Designing a minibinder against FlbT

A phenylalanine, set in a loop among aliphatic and charged side chains, is the landmark of our site on FlbT, a flagellar biosynthesis repressor from Alphaproteobacteria. We approach it with a helical minibinder of 63 residues. All structures and outcomes here come from computer prediction rather than measurement, so real binding may differ.

Target sequence: MPLKLSLPRGEKLVVNGAVIKNDGPDVNLVFENQAHIMRQKDIMTLEEATSPGRRIYLAMQCAYMFTDRHAEHLSDFGSLLSEFREAAPSADPITKKIMQLAQDGDLYGALKECRKLIDYEQEILQHVQ

Starting binder: MKSYFEIVKIYKKEGKKIKKIYKKFKKEGKLTKEDLEILERIEKETGMPINQLFALEAIADDD

Folding the sequences together gives this model.
Amino acid sequence: MPLKLSLPRGEKLVVNGAVIKNDGPDVNLVFENQAHIMRQKDIMTLEEATSPGRRIYLAMQCAYMFTDRHAEHLSDFGSLLSEFREAAPSADPITKKIMQLAQDGDLYGALKECRKLIDYEQEILQHVQ
Amino acid sequence: MKSYFEIVKIYKKEGKKIKKIYKKFKKEGKLTKEDLEILERIEKETGMPINQLFALEAIADDD
């Protein structure tokens, strides 16, 4: 089924690594075949990647949205995730699901689950304070 | 390619420089030789392609 999405004026979208800004009126887009798409609100920047969980998200994000150096981004994602599991075994339900989604090739699903990992990480840090 | 821990660490030192170069490129449509040399050094240090660094800056930029 083709992907349909609205893109308001001024909003940005990444399509297969290209950053697109809507510089005109609100539009509706139909993607007639597969593409790696991310809305601006879901994209982690380098400045934001201030925690281990956020760096896991950033690595998966870059593996998903960029074709160049894909294997390198994915390899670092795996290493960072392994380190997180060793440091915080209590996160295993989340990290195991992330690993399974990535192994299944569902990189966008893995990204969504990485957001849950970031939320869990923040909850842990709040309790330690 | 360096780990994202190291890439983020390099970005903490170099990020203002990258932002300034990106904004200048966005305004002028070209990179000076000096700016390109800076970006190439950062690409070598991080292993992250310049185009990918610029994609991340483009997302961060509020225009």
């Amino acid at each position: 089924m083709p992907l349909k999405l609205s893109l308001p004026r001024g909003e940005k979208l990444v399509v297969n690594g290209a950053v697109i800004k809507n510089d005109g009126p609100d539009v509706n887009l139909v993607f007639e075949n597969q593409a790696h798409i991310m809305r601006q609100k879901d994209i982690m920047t380098l400045e934001e990647a201030t925690s281990p969980g956020r760096r896991i998200y950033l690595a998966m994000q870059c593996a998903y949205m960029f074709t160049d150096r894909h294997a390198e981004h994915l390899s670092d994602f795996g290493s960072l995730l392994s380190e997180f599991r060793e440091a915080a075994p209590s996160a295993d339900p989340i990290t195991k699901k992330i690993m399974q989604l990535a192994q299944d090739g569902d990189l966008y699903g893995a990204l969504k689950e990485c957001r849950k990992l970031i939320d869990y990480e923040q909850e842990i840090l709040q309790h330690v304070q | 390619m360096k780990s994202y821990f190291e890439i983020v660490k390099i970005y903490k030192k170099e990020g203002k420089k990258i932002k300034k170069i990106y904004k200048k490129f966005k305004k002028e449509g070209k990179l000076t030789k000096e700016d390109l040399e800076i970006l190439e050094r950062i690409e070598k240090e991080t292993g992250m392609p310049i185009n990918q660094l610029f994609a991340l800056e483009a997302i961060a930029d509020d225009d």

The landmark is the target's Phe66. The binder's third helix lies against it and continues toward the target's Val14, Val19 and Ile43. The binder's first helix and N-terminus cover a neighbouring helical surface that includes the target's Arg55 and His73. Each step alters the baseline, meaning the best design so far, and is judged against it.

Step 1. The A60G form of the binder is predicted to grip the target about as tightly as the baseline. Ala60, in the third helix, rests against the target's Thr45, whereas glycine hardly reaches it. The binder's Tyr4 also loses its packing against the target's His73. The alanine methyl group apparently contributes little, but removing it brings no advantage, so Ala60 stays.

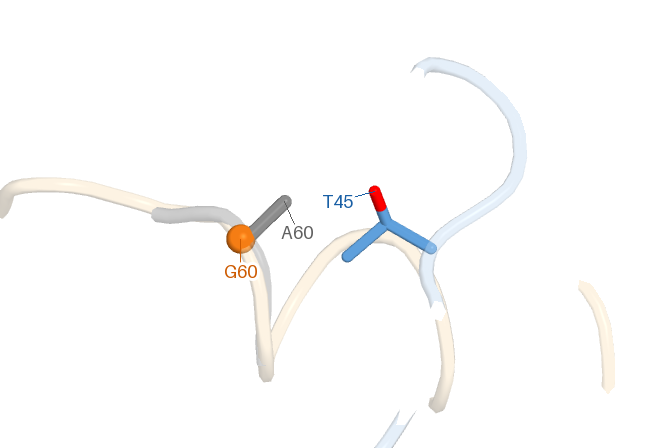
A60G beside the target's Thr45, with the old side chain in gray, the new one in orange and target residues in blue. The close-ups each come from a single predicted structure, whose polar contacts are dashed; the text counts only contacts that most of the models share.

Step 2. In terms of predicted binding, I59Q is a long step backward from the baseline. Ile59, in the third helix, nestles among the target's Val14, Val19 and Ile43, while its backbone hydrogen-bonds to the target's Gln40. With glutamine, no reliable bound arrangement emerges. The likely reason is that a polar amide gives up its water on entering this greasy patch and gets little in return. We keep Ile59.

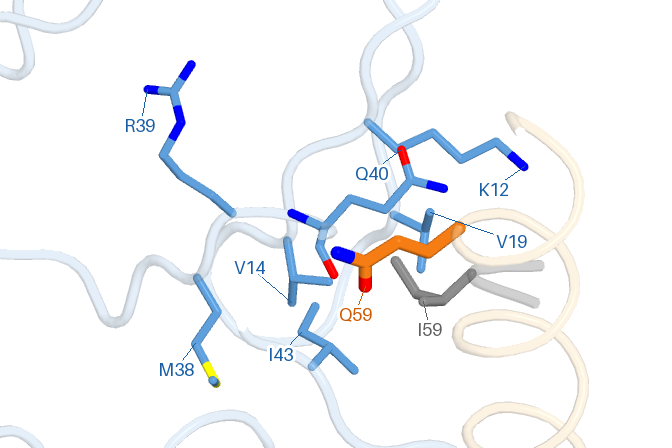
I59Q, with the variant laid onto the earlier design's pose, near the target's Val14, Val19, Gln40 and Ile43.

Step 3. For the A55L variant, modelled binding deteriorates sharply. Ala55, in the third helix, sits against the target's Phe66, and with leucine the binder can no longer be placed with confidence. Both side chains are nonpolar, so size is the probable trouble: where a helix lies close to its partner, there may be room for a methyl group and little more. Ala55 remains.

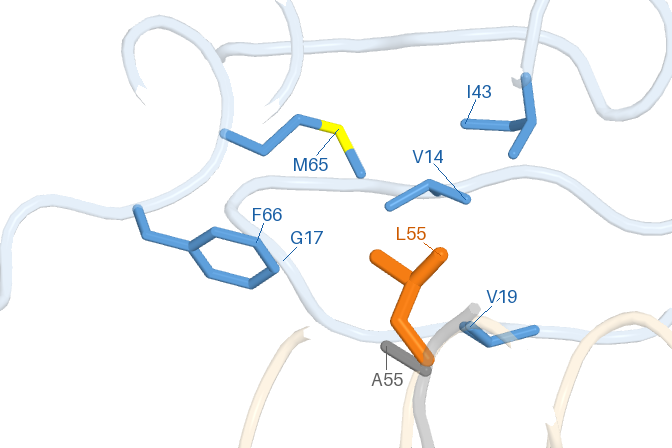
A55L among the target's Val14, Gly17, Val19, Ile43, Met65 and Phe66.

Step 4. The L56S form is predicted to hold the target far less tightly. Leu56, the next residue along the helix, makes a hydrophobic contact with the target's Leu46. The serine variant has no dependable docked structure. Being short and polar, serine presumably leaves that surface uncovered and puts a hydroxyl in oily surroundings. Leu56 is retained.

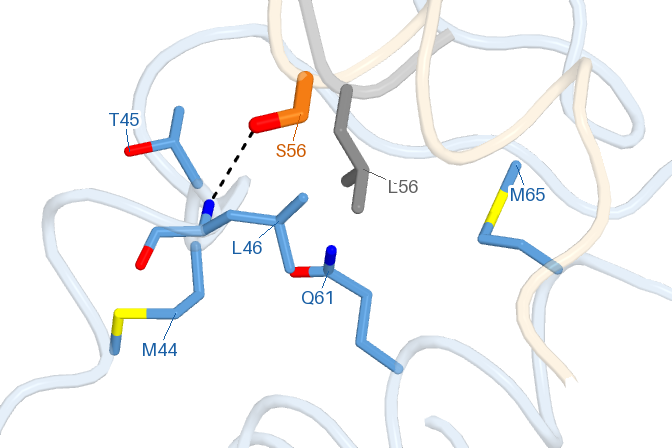
L56S near the target's Met44, Thr45, Leu46, Gln61 and Met65.

Step 5. As far as computed binding goes, L53Y is neither a gain nor a loss. Leu53, in the third helix, only grazes the target's Leu46, and the larger tyrosine settles against it. Elsewhere, the binder's Ile59 gains contact with the target's Gln40, while the binder's Asp63 loses its salt bridge to the target's Lys21. These shifts may offset one another. The baseline keeps its leucine.

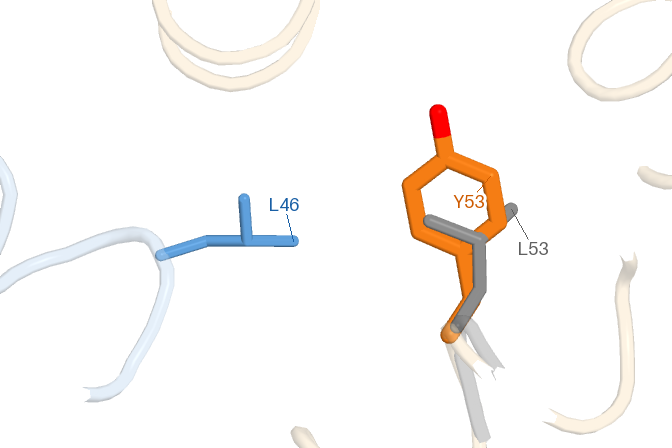
L53Y next to the target's Leu46.

Step 6. For the variant carrying both F5D and N51D, predicted binding improves. Phe5, in the first helix, leans on the target's Arg55. Aspartate preserves that contact and adds a salt bridge, although it also comes near the like-charged Glu83 of the target. Position 51, in the third helix, has no lasting target contact as either asparagine or aspartate. The charge pair is an appealing explanation, but the changes arrive together and we cannot divide the credit. Both enter the baseline.

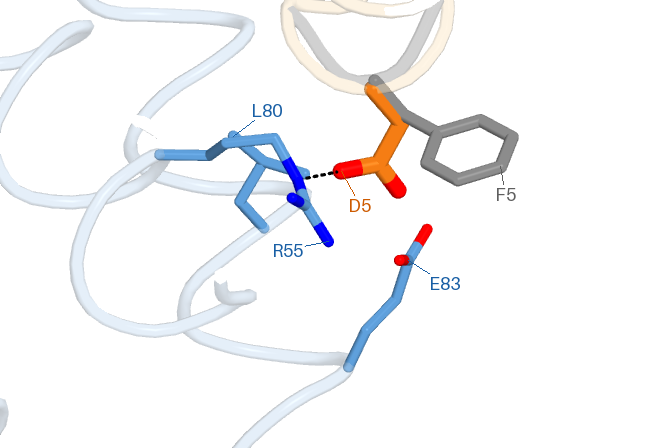
F5D with the target's Arg55, Leu80 and Glu83.

Step 7. The P49K form is expected to grip the target less tightly than the new baseline. Pro49, in the loop before the third helix, lies against the target's Arg69, and so does lysine. The contact alone therefore does not explain the loss. Proline may usefully stiffen the loop, and lysine brings a positive charge next to a positive arginine. Pro49 stays.

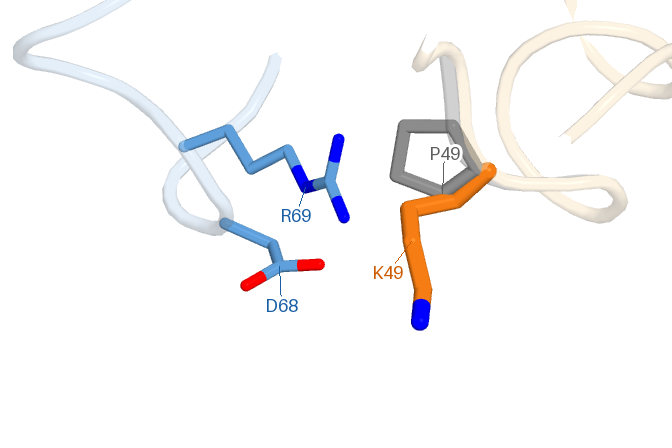
P49K beside the target's Asp68 and Arg69.

Step 8. In modelled binding, S3N together with G47Y is a major setback. Ser3, in the N-terminal loop, brushes the target's Asp76, while asparagine finds no stable partner. Gly47, in the loop before the third helix, forms a backbone hydrogen bond with the target's Arg69. Tyrosine loses this bond and merely skims Arg69 and His73. The binder's Met1 also leaves the target's Glu72 and His73, and Tyr4 loses its backbone hydrogen bond to Asp76. Glycine may permit a turn that tyrosine cannot, though either change could be responsible. Neither is kept.

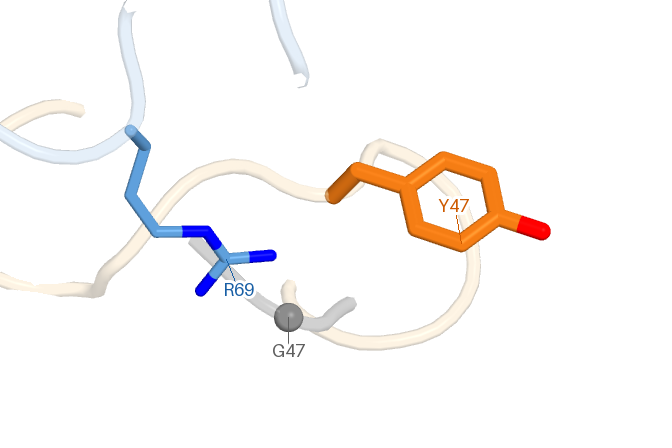
G47Y near the target's Arg69.

Step 9. For the A60V variant, binding to the target probably deteriorates. Valine touches the target's Thr45 just as alanine does, so the contacts offer no clear cause. Since glycine is tolerated here in step 1, we may infer that extra bulk matters more than lost bulk, perhaps because a branched side chain crowds the helix end. Ala60 is retained.

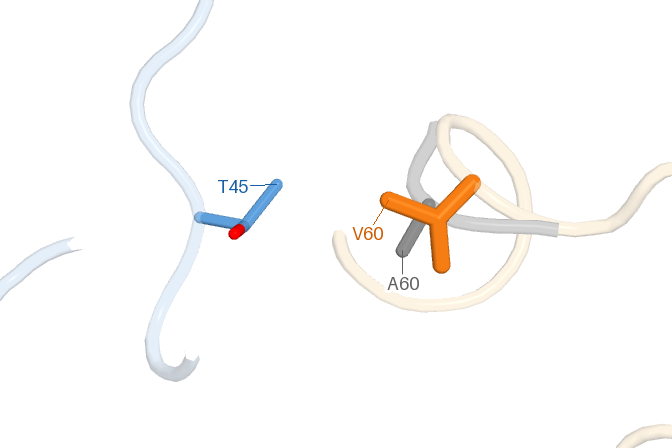
A60V against the target's Thr45.

Step 10. The D5Q form has a weaker predicted hold on the target. Glutamine gives up the salt bridge that the binder's Asp5 makes with Arg55, and it only lightly touches the target's Arg55, Leu80 and Glu83. Neither removing the like charge near Glu83 nor a new contact between the binder's Met1 and the target's Arg69 makes up for this. The result supports a role for the charge pair, though it says nothing about N51D. We keep Asp5.

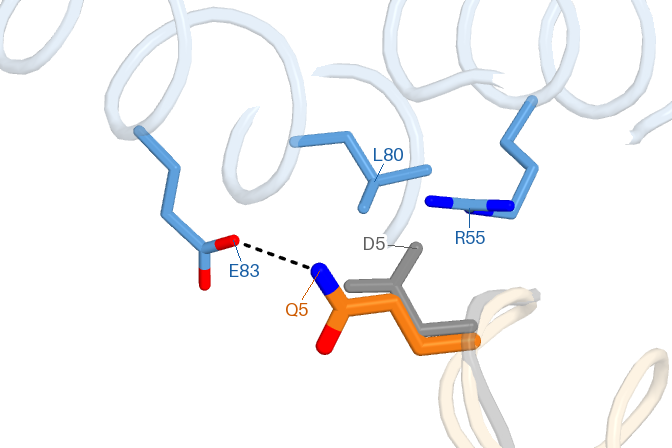
D5Q with the target's Arg55, Leu80 and Glu83.

Step 11. In terms of expected binding, M1A is a step backward. Met1, at the binder's N-terminus, lies across the target's Glu72 and His73, whereas alanine makes no persistent contact. The binder's Tyr4 also stops packing against His73. That packing is lost harmlessly in step 1, so the missing reach of methionine seems the likelier cause. Met1 stays.

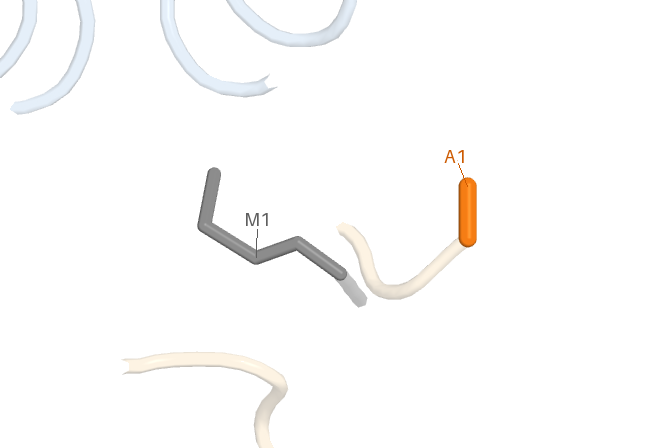
M1A, with the old binder laid onto the new pose and no target residue close enough to be drawn.

Step 12. For the variant with S3K and D63W, computed binding deteriorates greatly. Where the binder's Ser3 only brushes the target's Asp76, lysine lies against it, hydrogen-bonds to Ser79 and forms a salt bridge with Glu83. At the binder's C-terminus, Asp63 has just a glancing contact with the target's Lys21 in this baseline, as does tryptophan. These contacts do not account for the loss. Removing an acid near the target's Lys12 and Lys21 may be costly, but neither change is tested alone, and both are dropped.

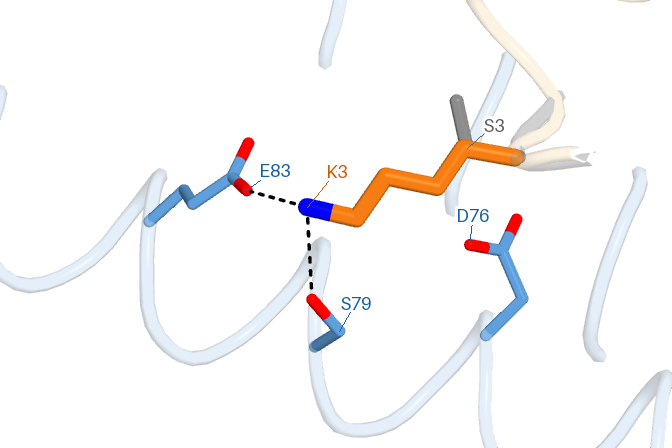
S3K with the target's Asp76, Ser79 and Glu83.

Step 13. The Q52W form is modelled as gripping the target less tightly. Gln52, in the third helix, touches the target's Phe66 and hydrogen-bonds to His73 and to the backbone of Asp68. Tryptophan spreads over Phe66, Asp68, Arg69 and His73 and still bonds to Asp68, but the hydrogen bond to His73 is gone. An amide can donate and accept hydrogen bonds, whereas the indole nitrogen only donates. A polar bridge seems worth more here than broad coverage, and Gln52 remains.

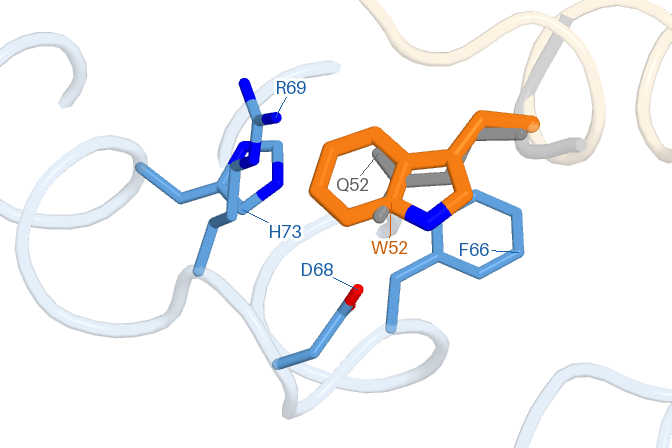
Q52W among the target's Phe66, Asp68, Arg69 and His73.

Step 14. For predicted binding, A58Y is a loss relative to the baseline. Ala58, in the third helix, touches the target's Val19, and its backbone hydrogen-bonds to the target's Lys12. Tyrosine keeps both interactions and also leans on Lys12. No lost contact explains the outcome, although the large ring may fit awkwardly against the target's strands. Ala58 is retained.

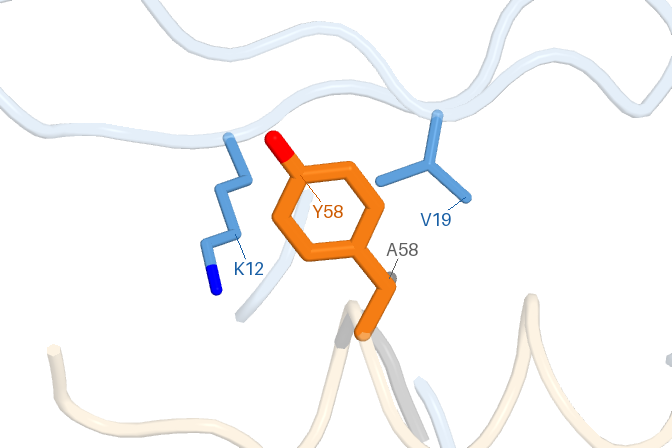
A58Y beside the target's Lys12 and Val19.

Step 15. For the F25K variant, binding to the target probably improves. Position 25, in the first helix, has no sustained target contact with either side chain, so the interface gives no direct explanation. Lysine favors helices and is comfortable in water, and it may benefit the binder's own fold or surface. F25K joins the baseline.

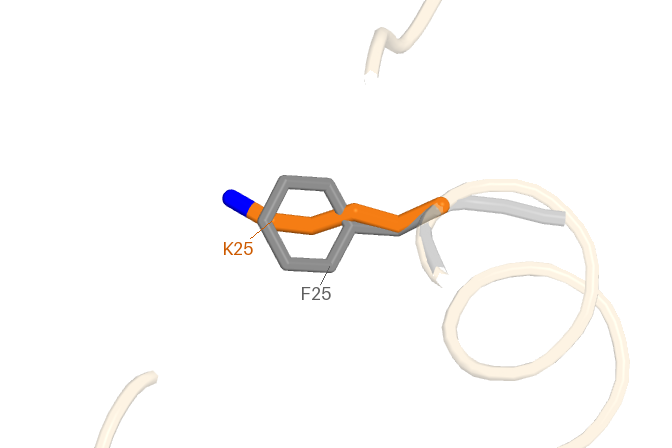
F25K, with no target residue close enough to be drawn.

Step 16. The M48L form is predicted to grip the target more tightly still. Met48, in the loop before the third helix, grazes the target's Cys62 and His73, and leucine grazes only His73. Meanwhile the binder's Leu56 gains contact with Cys62. The effect may be indirect, with the shorter, less flexible leucine letting the third helix seat better. M48L is carried forward.

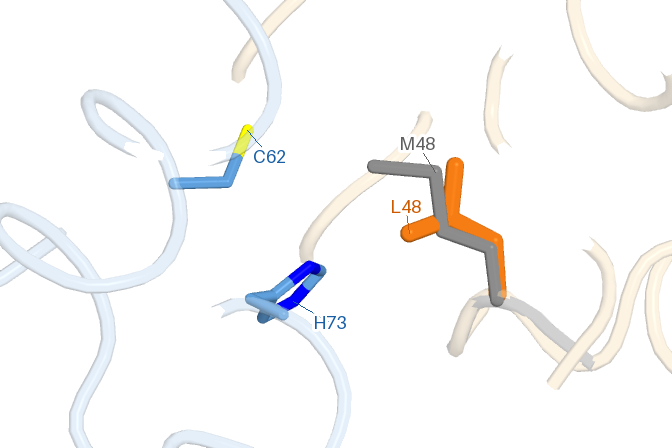
M48L near the target's Cys62 and His73.

Step 17. In terms of computed binding, I59E is a severe step backward. Glutamate replaces the isoleucine that fits among the target's Val14, Val19 and Ile43, and no credible bound structure results. Burying a charge is costly, but neutral glutamine fares similarly in step 2. The shared problem is most likely a polar group where the target offers hydrocarbon. Ile59 stays.

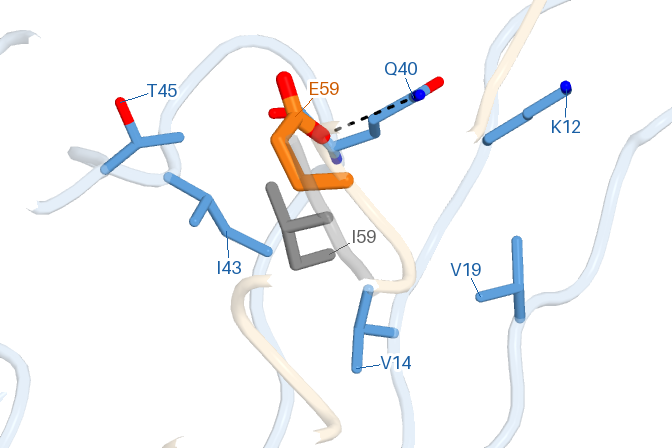
I59E near the target's Lys12, Val14, Val19, Gln40, Ile43 and Thr45.

The best design overall is the baseline from step 16, carrying F5D, F25K, M48L and N51D. Its modelled interface is confident, and it is predicted to bind far better than the starting design.

Final binder: MKSYDEIVKIYKKEGKKIKKIYKKKKKEGKLTKEDLEILERIEKETGLPIDQLFALEAIADDD

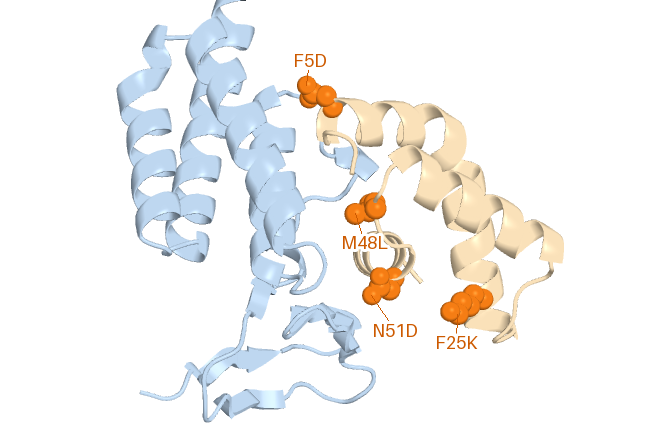
The whole final complex, with the target in pale blue, the binder in pale orange and the side chains that differ from the start as orange spheres.

What does FlbT want from a binder? The predictions favor a closely fitted hydrophobic face on the third helix: Ile59 in the target's Val14, Val19 and Ile43 patch, Leu56 against Leu46 and Cys62, and a small Ala55 against Phe66. Positions 58 and 60 also do best small, while position 53 tolerates an aromatic ring.

Around this core, the predictions favor Gln52 bridging the target's Asp68 and His73, an acid at position 5 facing Arg55, and a long Met1 reaching Glu72 and His73. They favor a loop of Gly47, Leu48 and Pro49 beside Arg69, though the evidence for glycine comes from a paired change. Away from the interface, lysine is preferred to phenylalanine at position 25. The binder's Tyr4, Val8, Tyr11 and Lys19 also meet the target, but go untested.

The predictions argue against polar side chains at positions 56 and 59, extra bulk at 55, 58 and 60, and trading the hydrogen-bonding amide at 52 for a larger ring.